Substitutions in a nanobody directed at a bacterial MIP18 family-like protein

The target was a bacterial MIP18 family-like domain-containing protein, of which the sequence used may represent a single domain. The site was a largely helical surface with adjoining loops, where a hydrophobic patch lay among polar and charged side chains.

Target sequence: MSLEEAILERLKTVIDPETNADVVRMRLVDNLSVDACGKVRYTFRPSSFVCPIAVMLALNIKRAVAEVPGVTGQEIAVEDYLMAKELEKLINEEI

Starting nanobody (VHH) sequence: DVQLVESGGGLVQAGGSLRLSCAASGFISEYDIMYWGRQAPGKGREWVSFILEPRNFIAYASSVKGRFTISRDNAKNTLYLQMNNLKPEDTALYYCAKLSSVNYGIYPSWGQGTQVTVSS

Folding the sequences together gives this model.
């Protein structure tokens, strides 16, 4: 199983509470790629333009990806959200 | 677990101000989202404002932006909503809420609410 496949399988455990379906099925994660060093890049597109649930969902996605063995870092783009740039800054910063 | 208790509601004339408080008992994770929602008579619940802890990410519904200010006092474990220039359409039960993540599920919890009534 490739690292990309392992990431996608882990993301199936992350549930969008608005649809009760996983984020992969809902296509909330797009443009997924992993480089040779284990750096992961993807785009998060929430299903709701302004909902605070989208922020929690983005954080859940980030944590789930970080738990996959072999992941060394993440670079996340956010689209289709009113506060896309602010959310992008939040989830890409170390806390 | 965590209890949320709202206070500060009341009757106020249009153009007036109120400050709502939400006292939290117990631990709030850095990944929890605290927010204010409201429910007007005969309508569904809507979010008003939220803040992510630590207090680096703050957002407002368009209907209240520029009039309402969310804040938190970590020493008192209390969430605030300063409401200025109140309008009759702001009349609602205002509730404090927390979004928590458990095993990648999202679980809201919320208090009983405090009534805000704005007369014309």
């Amino acid at each position: 199983m490739s690292l990309e496949e392992a990431i996608l399988e882990r993301l199936k455990t992350v549930i969008d509470p608005e649809t009760n379906a996983d984020v992969v099925r809902m296509r909330l994660v797009d443009n997924l790629s992993v480089d040779a060093c284990g750096k992961v890049r993807y785009t998060f597109r929430p299903s709701s333009f302004v909902c605070p649930i989208a922020v929690m969902l983005a954080l859940n996605i980030k944590r789930a990806v970080a738990e996959v063995p072999g992941v060394t870092g993440q670079e996340i783009a956010v689209e289709d959200y009113l506060m896309a740039k602010e959310l992008e800054k939040l989830i890409n910063e170390e806390i | 677990d965590v209890q949320l208790v709202e206070s500060g509601g009341g009757l106020v004339q249009a153009g007036g101000s109120l400050r709502l408080s939400c006292a939290a008992s117990g631990f709030i994770s850095e990944y929890d989202i605290m927010y204010w929602g409201r429910q007007a008579p005969g309508k569904g619940r809507e979010w008003v404002s939220f803040i992510l802890e630590p207090r680096n990410f703050i957002a407002y519904a368009s209907s209240v932006k520029g009039r309402f200010t969310i804040s938190r006092d970590n020493a008192k474990n209390t969430l605030y909503l300063q409401m200025n220039n109140l309008k009759p359409e702001d009349t609602a039960l205002y509730y404090c809420a927390k979004l928590s993540s458990v095993n990648y599920g999202i679980y809201p919890s919320w208090g009983q609410g405090t009534q805000v009534t704005v007369s014309s």

All structures were modeled, so every effect on binding is a prediction and not a measurement. Each step altered the nanobody and was compared with the parent, meaning the best design up to that point. Residues are numbered sequentially along each chain, not by an antibody scheme.

Step 1 introduced Pro108Gln in CDR3, where the proline had no steady contact with the target. The substitution was favored by the calculation and carried forward. Gln108 made no steady contact either, so the interface contacts did not explain the gain.

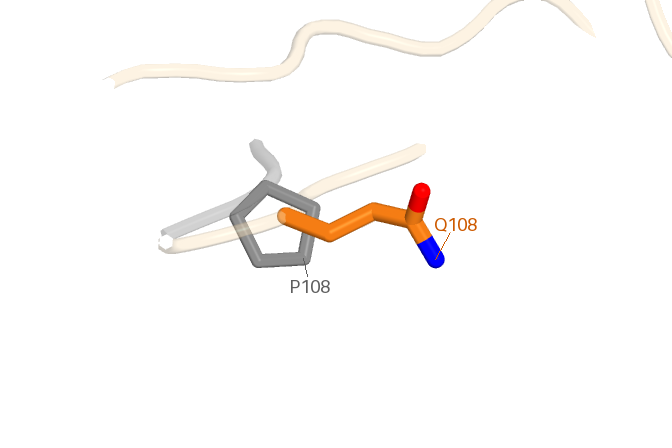
Pro108Gln, with the old side chain in gray and the new one in orange; target residues, blue in the close-ups, are too distant to appear here. In every panel, a dashed line is a polar contact in that particular model; only those that persist from model to model count as bonds in the text.

Step 2 made Gly105Lys in CDR3, at a glycine that only grazed target Asn60. It was predicted to improve binding, and the variant became the parent. Lys105 lay against target Ile15, which suggested that its long aliphatic stem supplied packing against a loop where glycine could offer none.

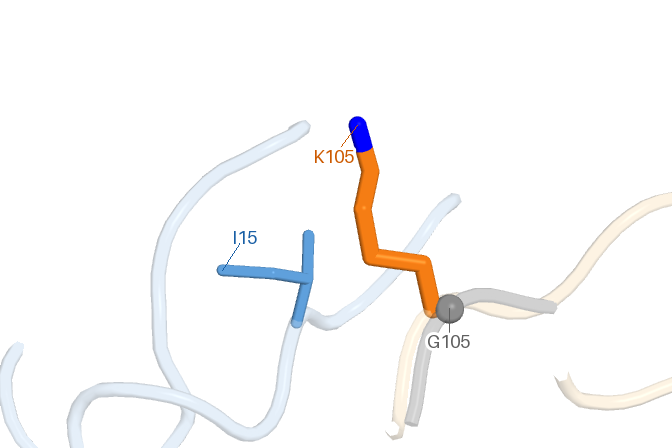
Gly105Lys beside target Ile15.

Step 3 tested Tyr104Glu in CDR3. The tyrosine contacted target Arg10, Val14, Asn60, Arg63, Ala64 and Glu67, hydrogen-bonded to Glu67, and shared a backbone hydrogen bond with target Ile15. The calculation disfavored the change, and Tyr104 stayed. The glutamate still touched target Val14 and formed a salt bridge with Arg10, but it gave up the other contacts and brought a negative charge near target Glu67. The ion pair probably could not make up for that repulsion and the loss of a broad aromatic surface.

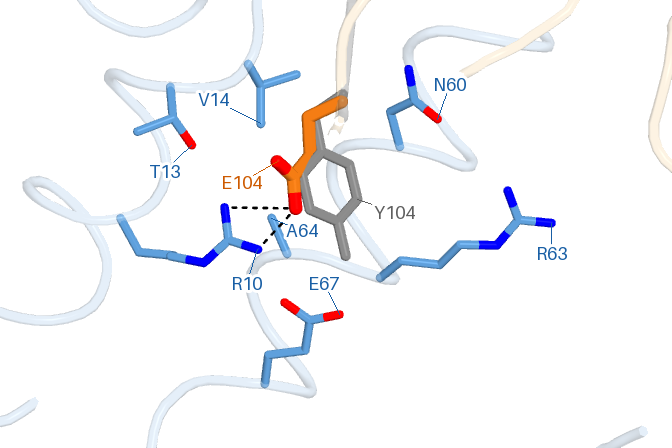
Tyr104Glu among target Arg10, Val14, Asn60, Arg63, Ala64 and Glu67.

Step 4 combined Ala59Asp + Ser101Glu + Ile106Leu. In CDR2, Ala59 rested on target Met83. In CDR3, Ser101 touched target Met56 and hydrogen-bonded to Asn60, while Ile106 met target Pro17, Met56 and Leu57. The set was predicted to impair binding severely and was dropped. Asp59 placed a charge against the nonpolar target Met83, Glu101 exchanged the hydrogen bond for a salt bridge with target Arg63, and Leu106 no longer reached target Leu57. Poorer hydrophobic fit or the cost of desolvating new carboxylates may have been responsible, but no single substitution could be blamed.

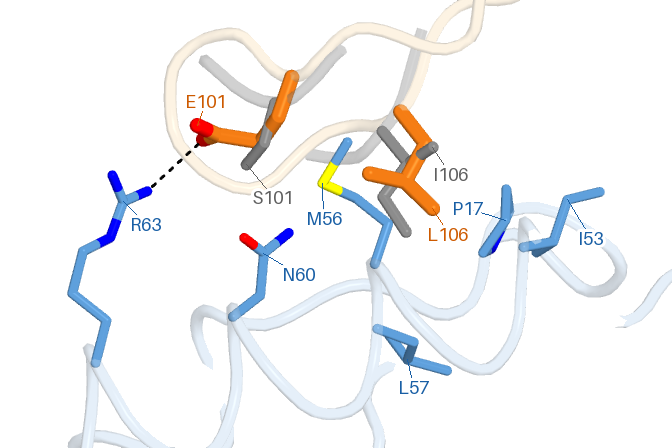
Ile106Leu and Ser101Glu with target Pro17, Ile53, Met56, Leu57, Asn60 and Arg63.

Step 5 placed Phe57Glu in CDR2, where the ring lay across target Met83, Glu86, Leu87 and Leu90. The variant was strongly disfavored by the calculation and was not kept. It could not be positioned reliably on the target, so its contacts were unknown. A carboxylate would plausibly be ill suited to a mostly hydrophobic patch that already carried an acidic residue.

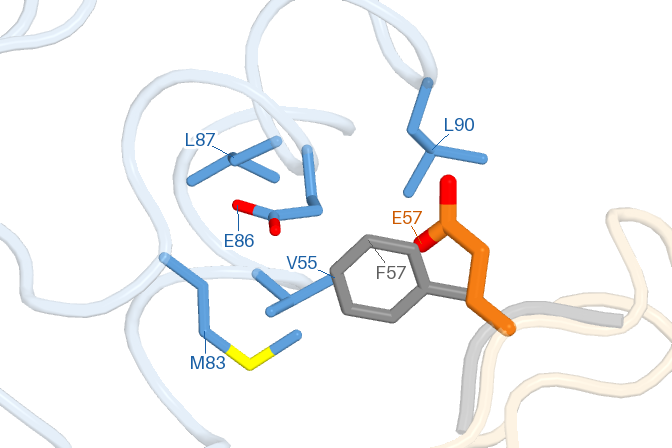
Phe57Glu, superimposed on the pose of the parent, with target Val55, Met83, Glu86, Leu87 and Leu90.

Step 6 examined Arg55Ser in CDR2, at an arginine that leaned on target Leu90 and Ile95. Predicted binding was essentially unchanged, and the parent was retained. Ser55 only brushed target Leu90 and Glu94, and nanobody Trp47 lost its hydrogen bond to the backbone of target Val50. The arginine apparently brought little net benefit in this version of the loop.

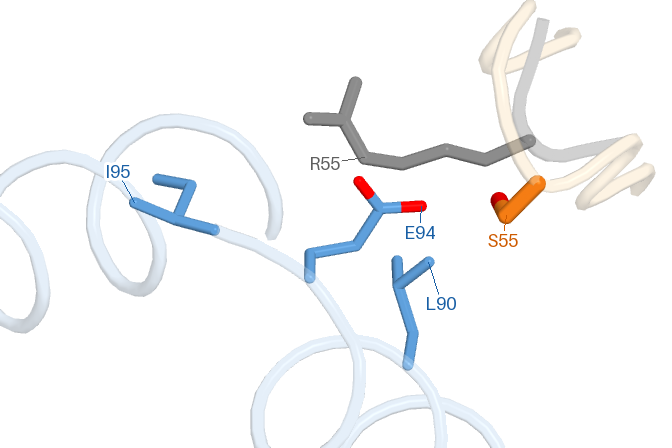
Arg55Ser near target Leu90, Glu94 and Ile95.

Step 7 introduced Pro54Lys at a CDR2 position with no persistent target contact. The calculation was indifferent to it, so the parent stood. Lys54 also stayed clear of the target, consistent with the neutral result, although nanobody Trp47 picked up a contact with target Cys51.

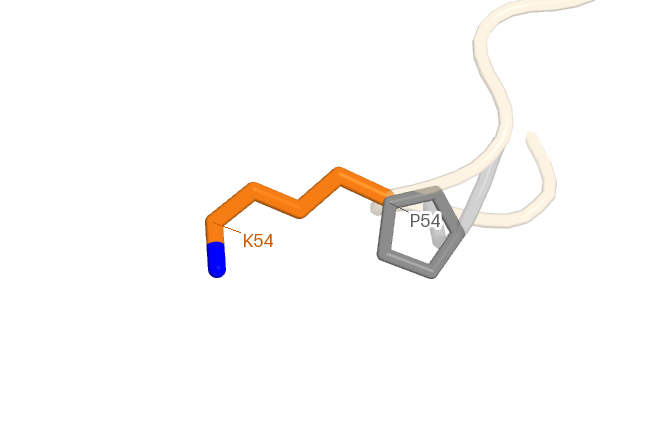
Pro54Lys, with no target residue near enough to be drawn.

Step 8 paired Pro54Lys + Phe57Leu in CDR2. The proline was free of steady contacts, and the phenylalanine covered target Met83, Glu86, Leu87 and Leu90. This pair was predicted to improve binding, and both substitutions entered the parent. Lys54 remained away from the target, and nanobody Leu57 touched only target Leu90. Nearby, nanobody Trp47 gained packing with target Cys51 and Met83, and nanobody Ile33 with target Pro52, although other contacts lapsed, including that of Ala59 with target Met83. Because Pro54Lys alone had been neutral, the gain pointed to Phe57Leu, at least alongside Lys54. The smaller side chain may have let its neighbors settle onto the hydrophobic patch.

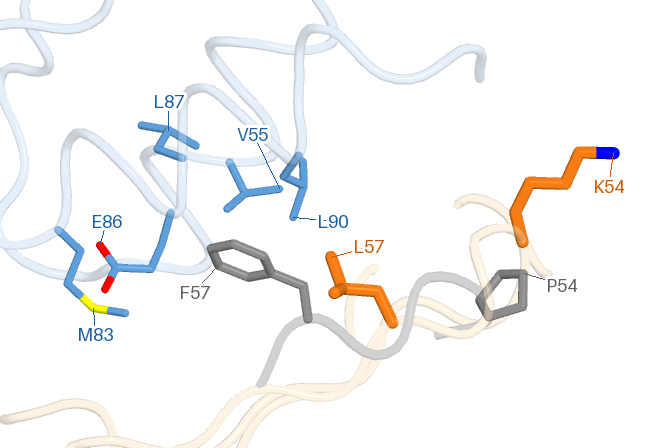
Phe57Leu and Pro54Lys with target Val55, Met83, Glu86, Leu87 and Leu90.

Step 9 made Ile106Trp in CDR3, where the isoleucine fitted against target Pro17, Met56 and Leu57. A large impairment of binding was predicted, and Ile106 was kept. The tryptophan touched target Pro17 and Ile53 but lost Met56 and Leu57, and the adjacent nanobody Lys105 lost a hydrogen bond to target Asn20. The indole was probably too bulky for a recess that suited a compact, branched side chain.

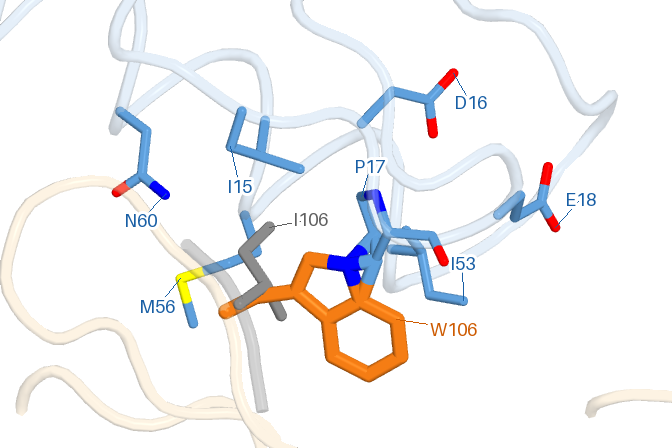
Ile106Trp among target Ile15, Pro17, Ile53, Met56 and Asn60.

Step 10 combined Ile28Thr + Glu30Asp + Leu57Phe. The first two positions, in CDR1, had no steady target contact, and nanobody Leu57 rested on target Leu90. The combination was disfavored by the calculation and set aside. Thr28 and Asp30 stayed out of the interface, while the restored Phe57 touched target Glu86 and Leu90, and nanobody Ile33 lost target Pro52. This agreed with a preference for leucine at position 57, though the CDR1 changes could also have contributed.

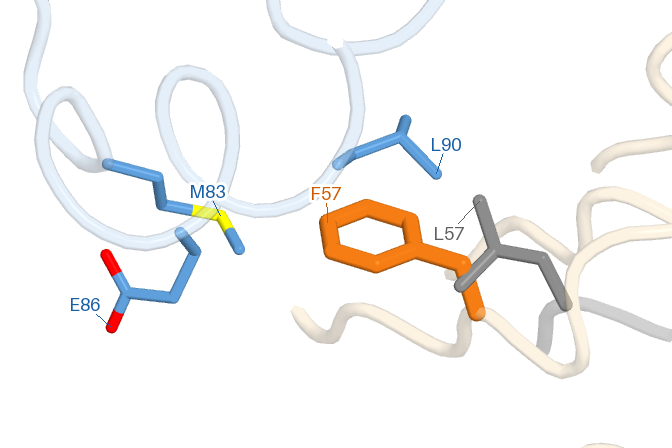
Leu57Phe beside target Met83, Glu86 and Leu90.

Step 11 tested Phe50Asn + Ser100Gly + Tyr104Phe. Phe50 in CDR2 sat against target Cys51, Pro52 and Val55. In CDR3, Ser100 skimmed target Met56, and Tyr104 held its broad patch and its hydrogen bond to target Glu67. The calculation strongly disfavored the set, leaving the parent in place. Asn50 kept only target Pro52, Gly100 remained marginal, and Phe104 preserved the ring packing but lacked the hydroxyl that had bonded to target Glu67. Lost hydrophobic cover, the missing hydrogen bond and a more flexible CDR3 were all plausible causes that this step could not separate.

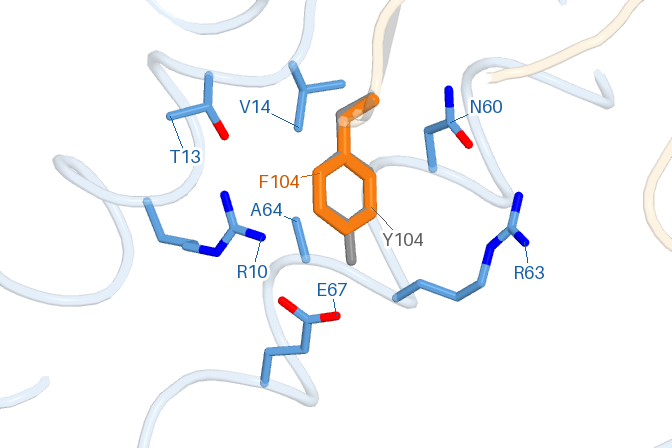
Tyr104Phe among target Arg10, Val14, Asn60, Arg63, Ala64 and Glu67.

Step 12 introduced Glu53Pro + Arg55Ser + Asn56Gly in CDR2. Of the old residues only Arg55 engaged the target, touching its Ile95 and hydrogen-bonding to the backbone of its Leu90. Binding was predicted to improve, and all three substitutions were carried forward. The loop now gathered around target Glu94: Pro53 packed against it, Ser55 hydrogen-bonded to it through both backbone and side chain, and Gly56 lightly touched it. Nanobody Phe50 and Leu52 also gained contact with target Leu90. Since Arg55Ser had been neutral in an earlier parent, the rigid proline and flexible glycine may have shaped a turn that presented the serine to the target.

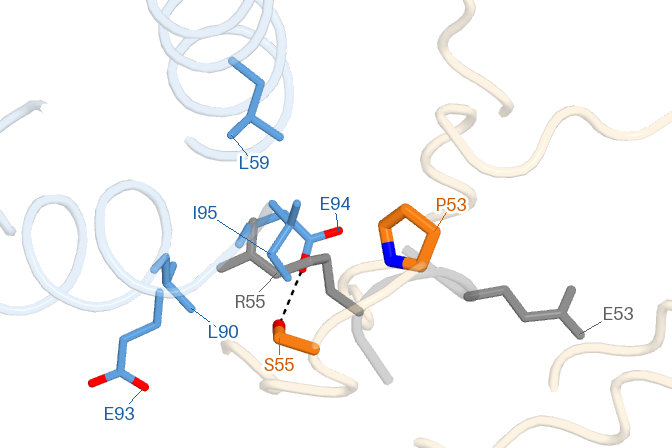
Arg55Ser and Glu53Pro with target Leu59, Leu90, Glu93, Glu94 and Ile95.

Step 13 made Ser55His, replacing the serine that packed against and hydrogen-bonded to target Glu94. The substitution was predicted to impair binding and was not adopted. His55 still touched target Glu94 but formed no hydrogen bond with it, and the backbone bond from nanobody Lys54 to that glutamate also disappeared. The larger ring probably disturbed the alignment of the turn.

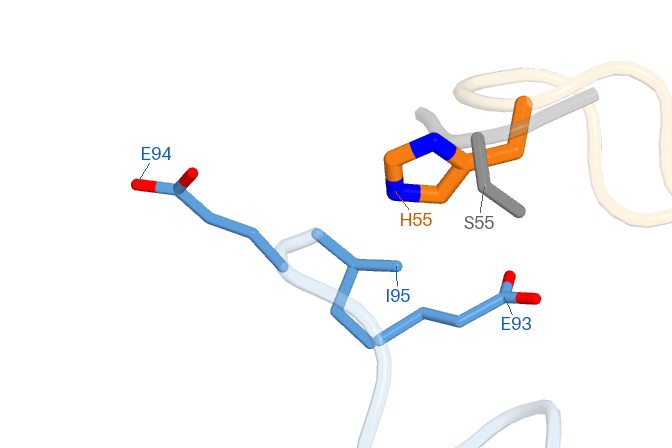
Ser55His near target Glu93, Glu94 and Ile95.

Step 14 tested Ser55Gly, removing the hydroxyl that reached target Glu94. It was disfavored by the calculation, and the serine remained. Gly55 had no steady target contact, and nanobody Lys54 again lost its backbone bond to target Glu94. Small size alone therefore seemed insufficient, and the hydroxyl likely helped to hold the loop on the glutamate.

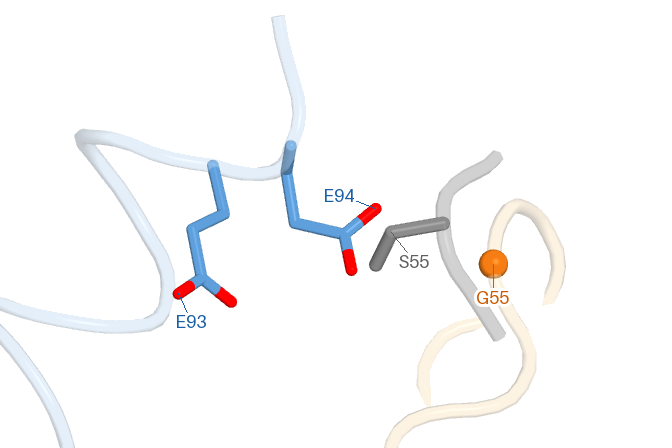
Ser55Gly beside target Glu93 and Glu94.

Step 15 examined Ser55Asn, offering target Glu94 an amide in place of its hydroxyl partner. Impaired binding was predicted, so the parent was unchanged. Asn55 did hydrogen-bond to target Glu94, but the backbone bonds from nanobody positions 54 and 55 were lost. A longer donor apparently could not satisfy the glutamate while also keeping the backbone close to it.

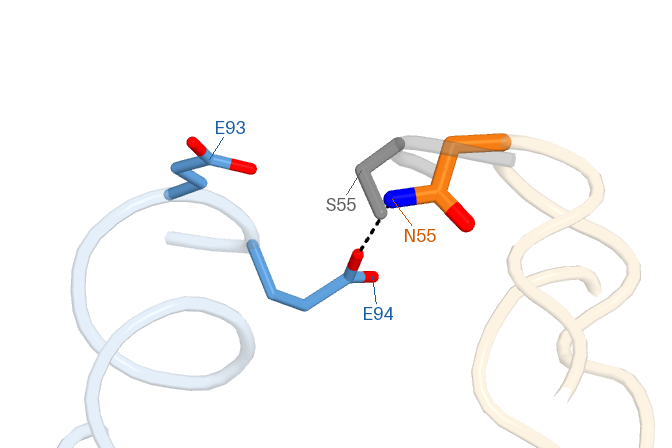
Ser55Asn with target Glu93 and Glu94.

Step 16 placed Tyr35Leu in CDR1, where the tyrosine lay against target Pro52. The calculation disfavored it by a wide margin, and Tyr35 was retained. Leu35 still touched target Pro52, but in CDR2, Phe50 lost target Leu90, and Leu52 and Lys54 lost interactions with target Glu94. Aromatic rings pack well against proline, and this one may also have supported the seating of CDR2.

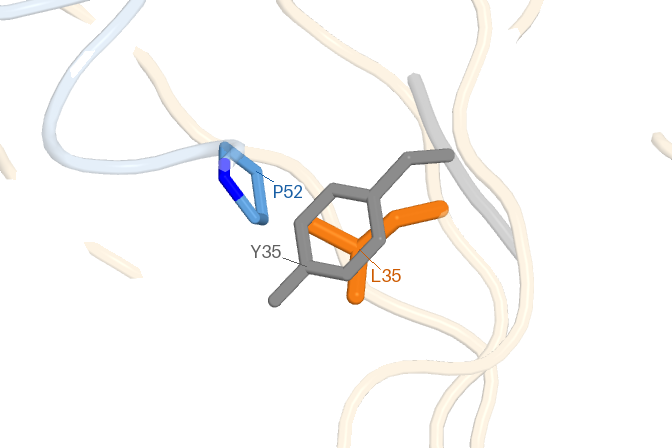
Tyr35Leu beside target Pro52.

Step 17 introduced Ser55Arg, returning the original residue to the position that hydrogen-bonded to target Glu94. The reversion was predicted to impair binding and was discarded. Arg55 formed a salt bridge with target Glu93 and bonded to the backbone of target Leu90, but it left Glu94 and approached the like charge of target Lys62. Serine thus mattered in the remodeled loop, unlike in step 6, probably because it could now hydrogen-bond closely to target Glu94.

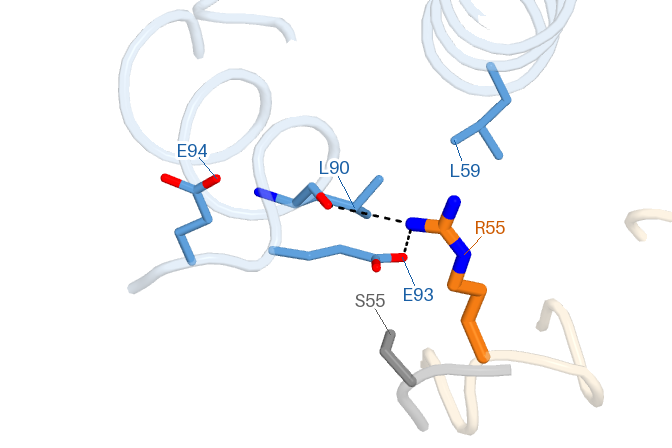
Ser55Arg among target Leu59, Leu90, Glu93 and Glu94.

Step 18 made Lys54Leu in CDR2. The lysine lay against target Glu94 and Ile95 and bonded to Glu94 through its own backbone. The calculation showed no clear preference, and Lys54 stayed. Leu54 reproduced the same interactions, suggesting that this position contributed backbone geometry and aliphatic packing, with little role for the charge.

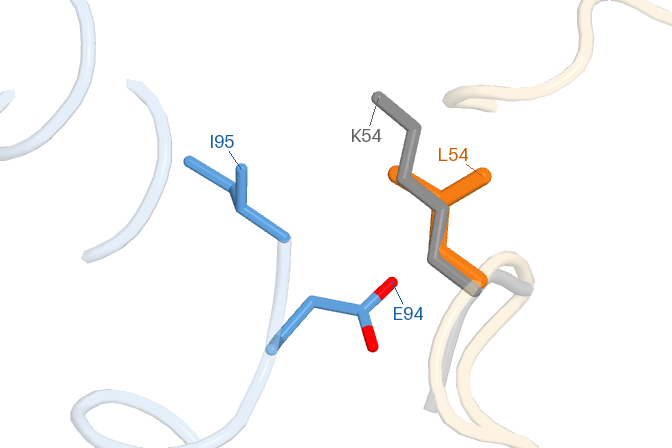
Lys54Leu near target Glu94 and Ile95.

The best design overall was the one from step 12, which carried Glu53Pro + Pro54Lys + Arg55Ser + Asn56Gly + Phe57Leu + Gly105Lys + Pro108Gln. It was strongly favored by the calculation over the starting nanobody, and its interface was modeled with confidence.

Final nanobody sequence: DVQLVESGGGLVQAGGSLRLSCAASGFISEYDIMYWGRQAPGKGREWVSFILPKSGLIAYASSVKGRFTISRDNAKNTLYLQMNNLKPEDTALYYCAKLSSVNYKIYQSWGQGTQVTVSS

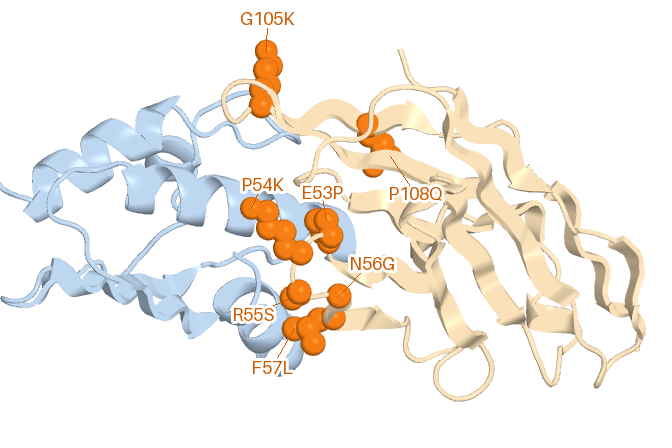
The whole final complex, with the target in pale blue, the nanobody in pale orange and the side chains that differ from the start as orange spheres.

Taken together, the predictions favored a binder that covered the hydrophobic center of the site with aromatic and aliphatic side chains. Nanobody Tyr35, Trp47, Phe50 and Leu99 surrounded target Pro52, with Ile33 and Leu99 on target Met56. In CDR3, the preferred arrangement had a tyrosine at 104 spanning target Val14 and the helix from Asn60 to Glu67, a serine at 101 bonded to target Asn60, a lysine at 105 against target Ile15, and a compact isoleucine at 106 among target Pro17, Met56 and Leu57. Glutamine was preferred to proline at 108 without any steady contact.

In CDR2, the predictions favored leucine at 57 against target Leu90, and a turn containing Pro53, Ser55 and Gly56 that offered backbone and hydroxyl hydrogen bonds to target Glu94. Nanobody position 54 accepted lysine or leucine, whereas histidine, glycine, asparagine and arginine all fell short of serine at 55. The other changes to avoid were glutamate at 57 or 104, tryptophan at 106 and leucine at 35. New salt bridges at the rim did not rescue variants that had given up close packing or well-placed hydrogen bonds.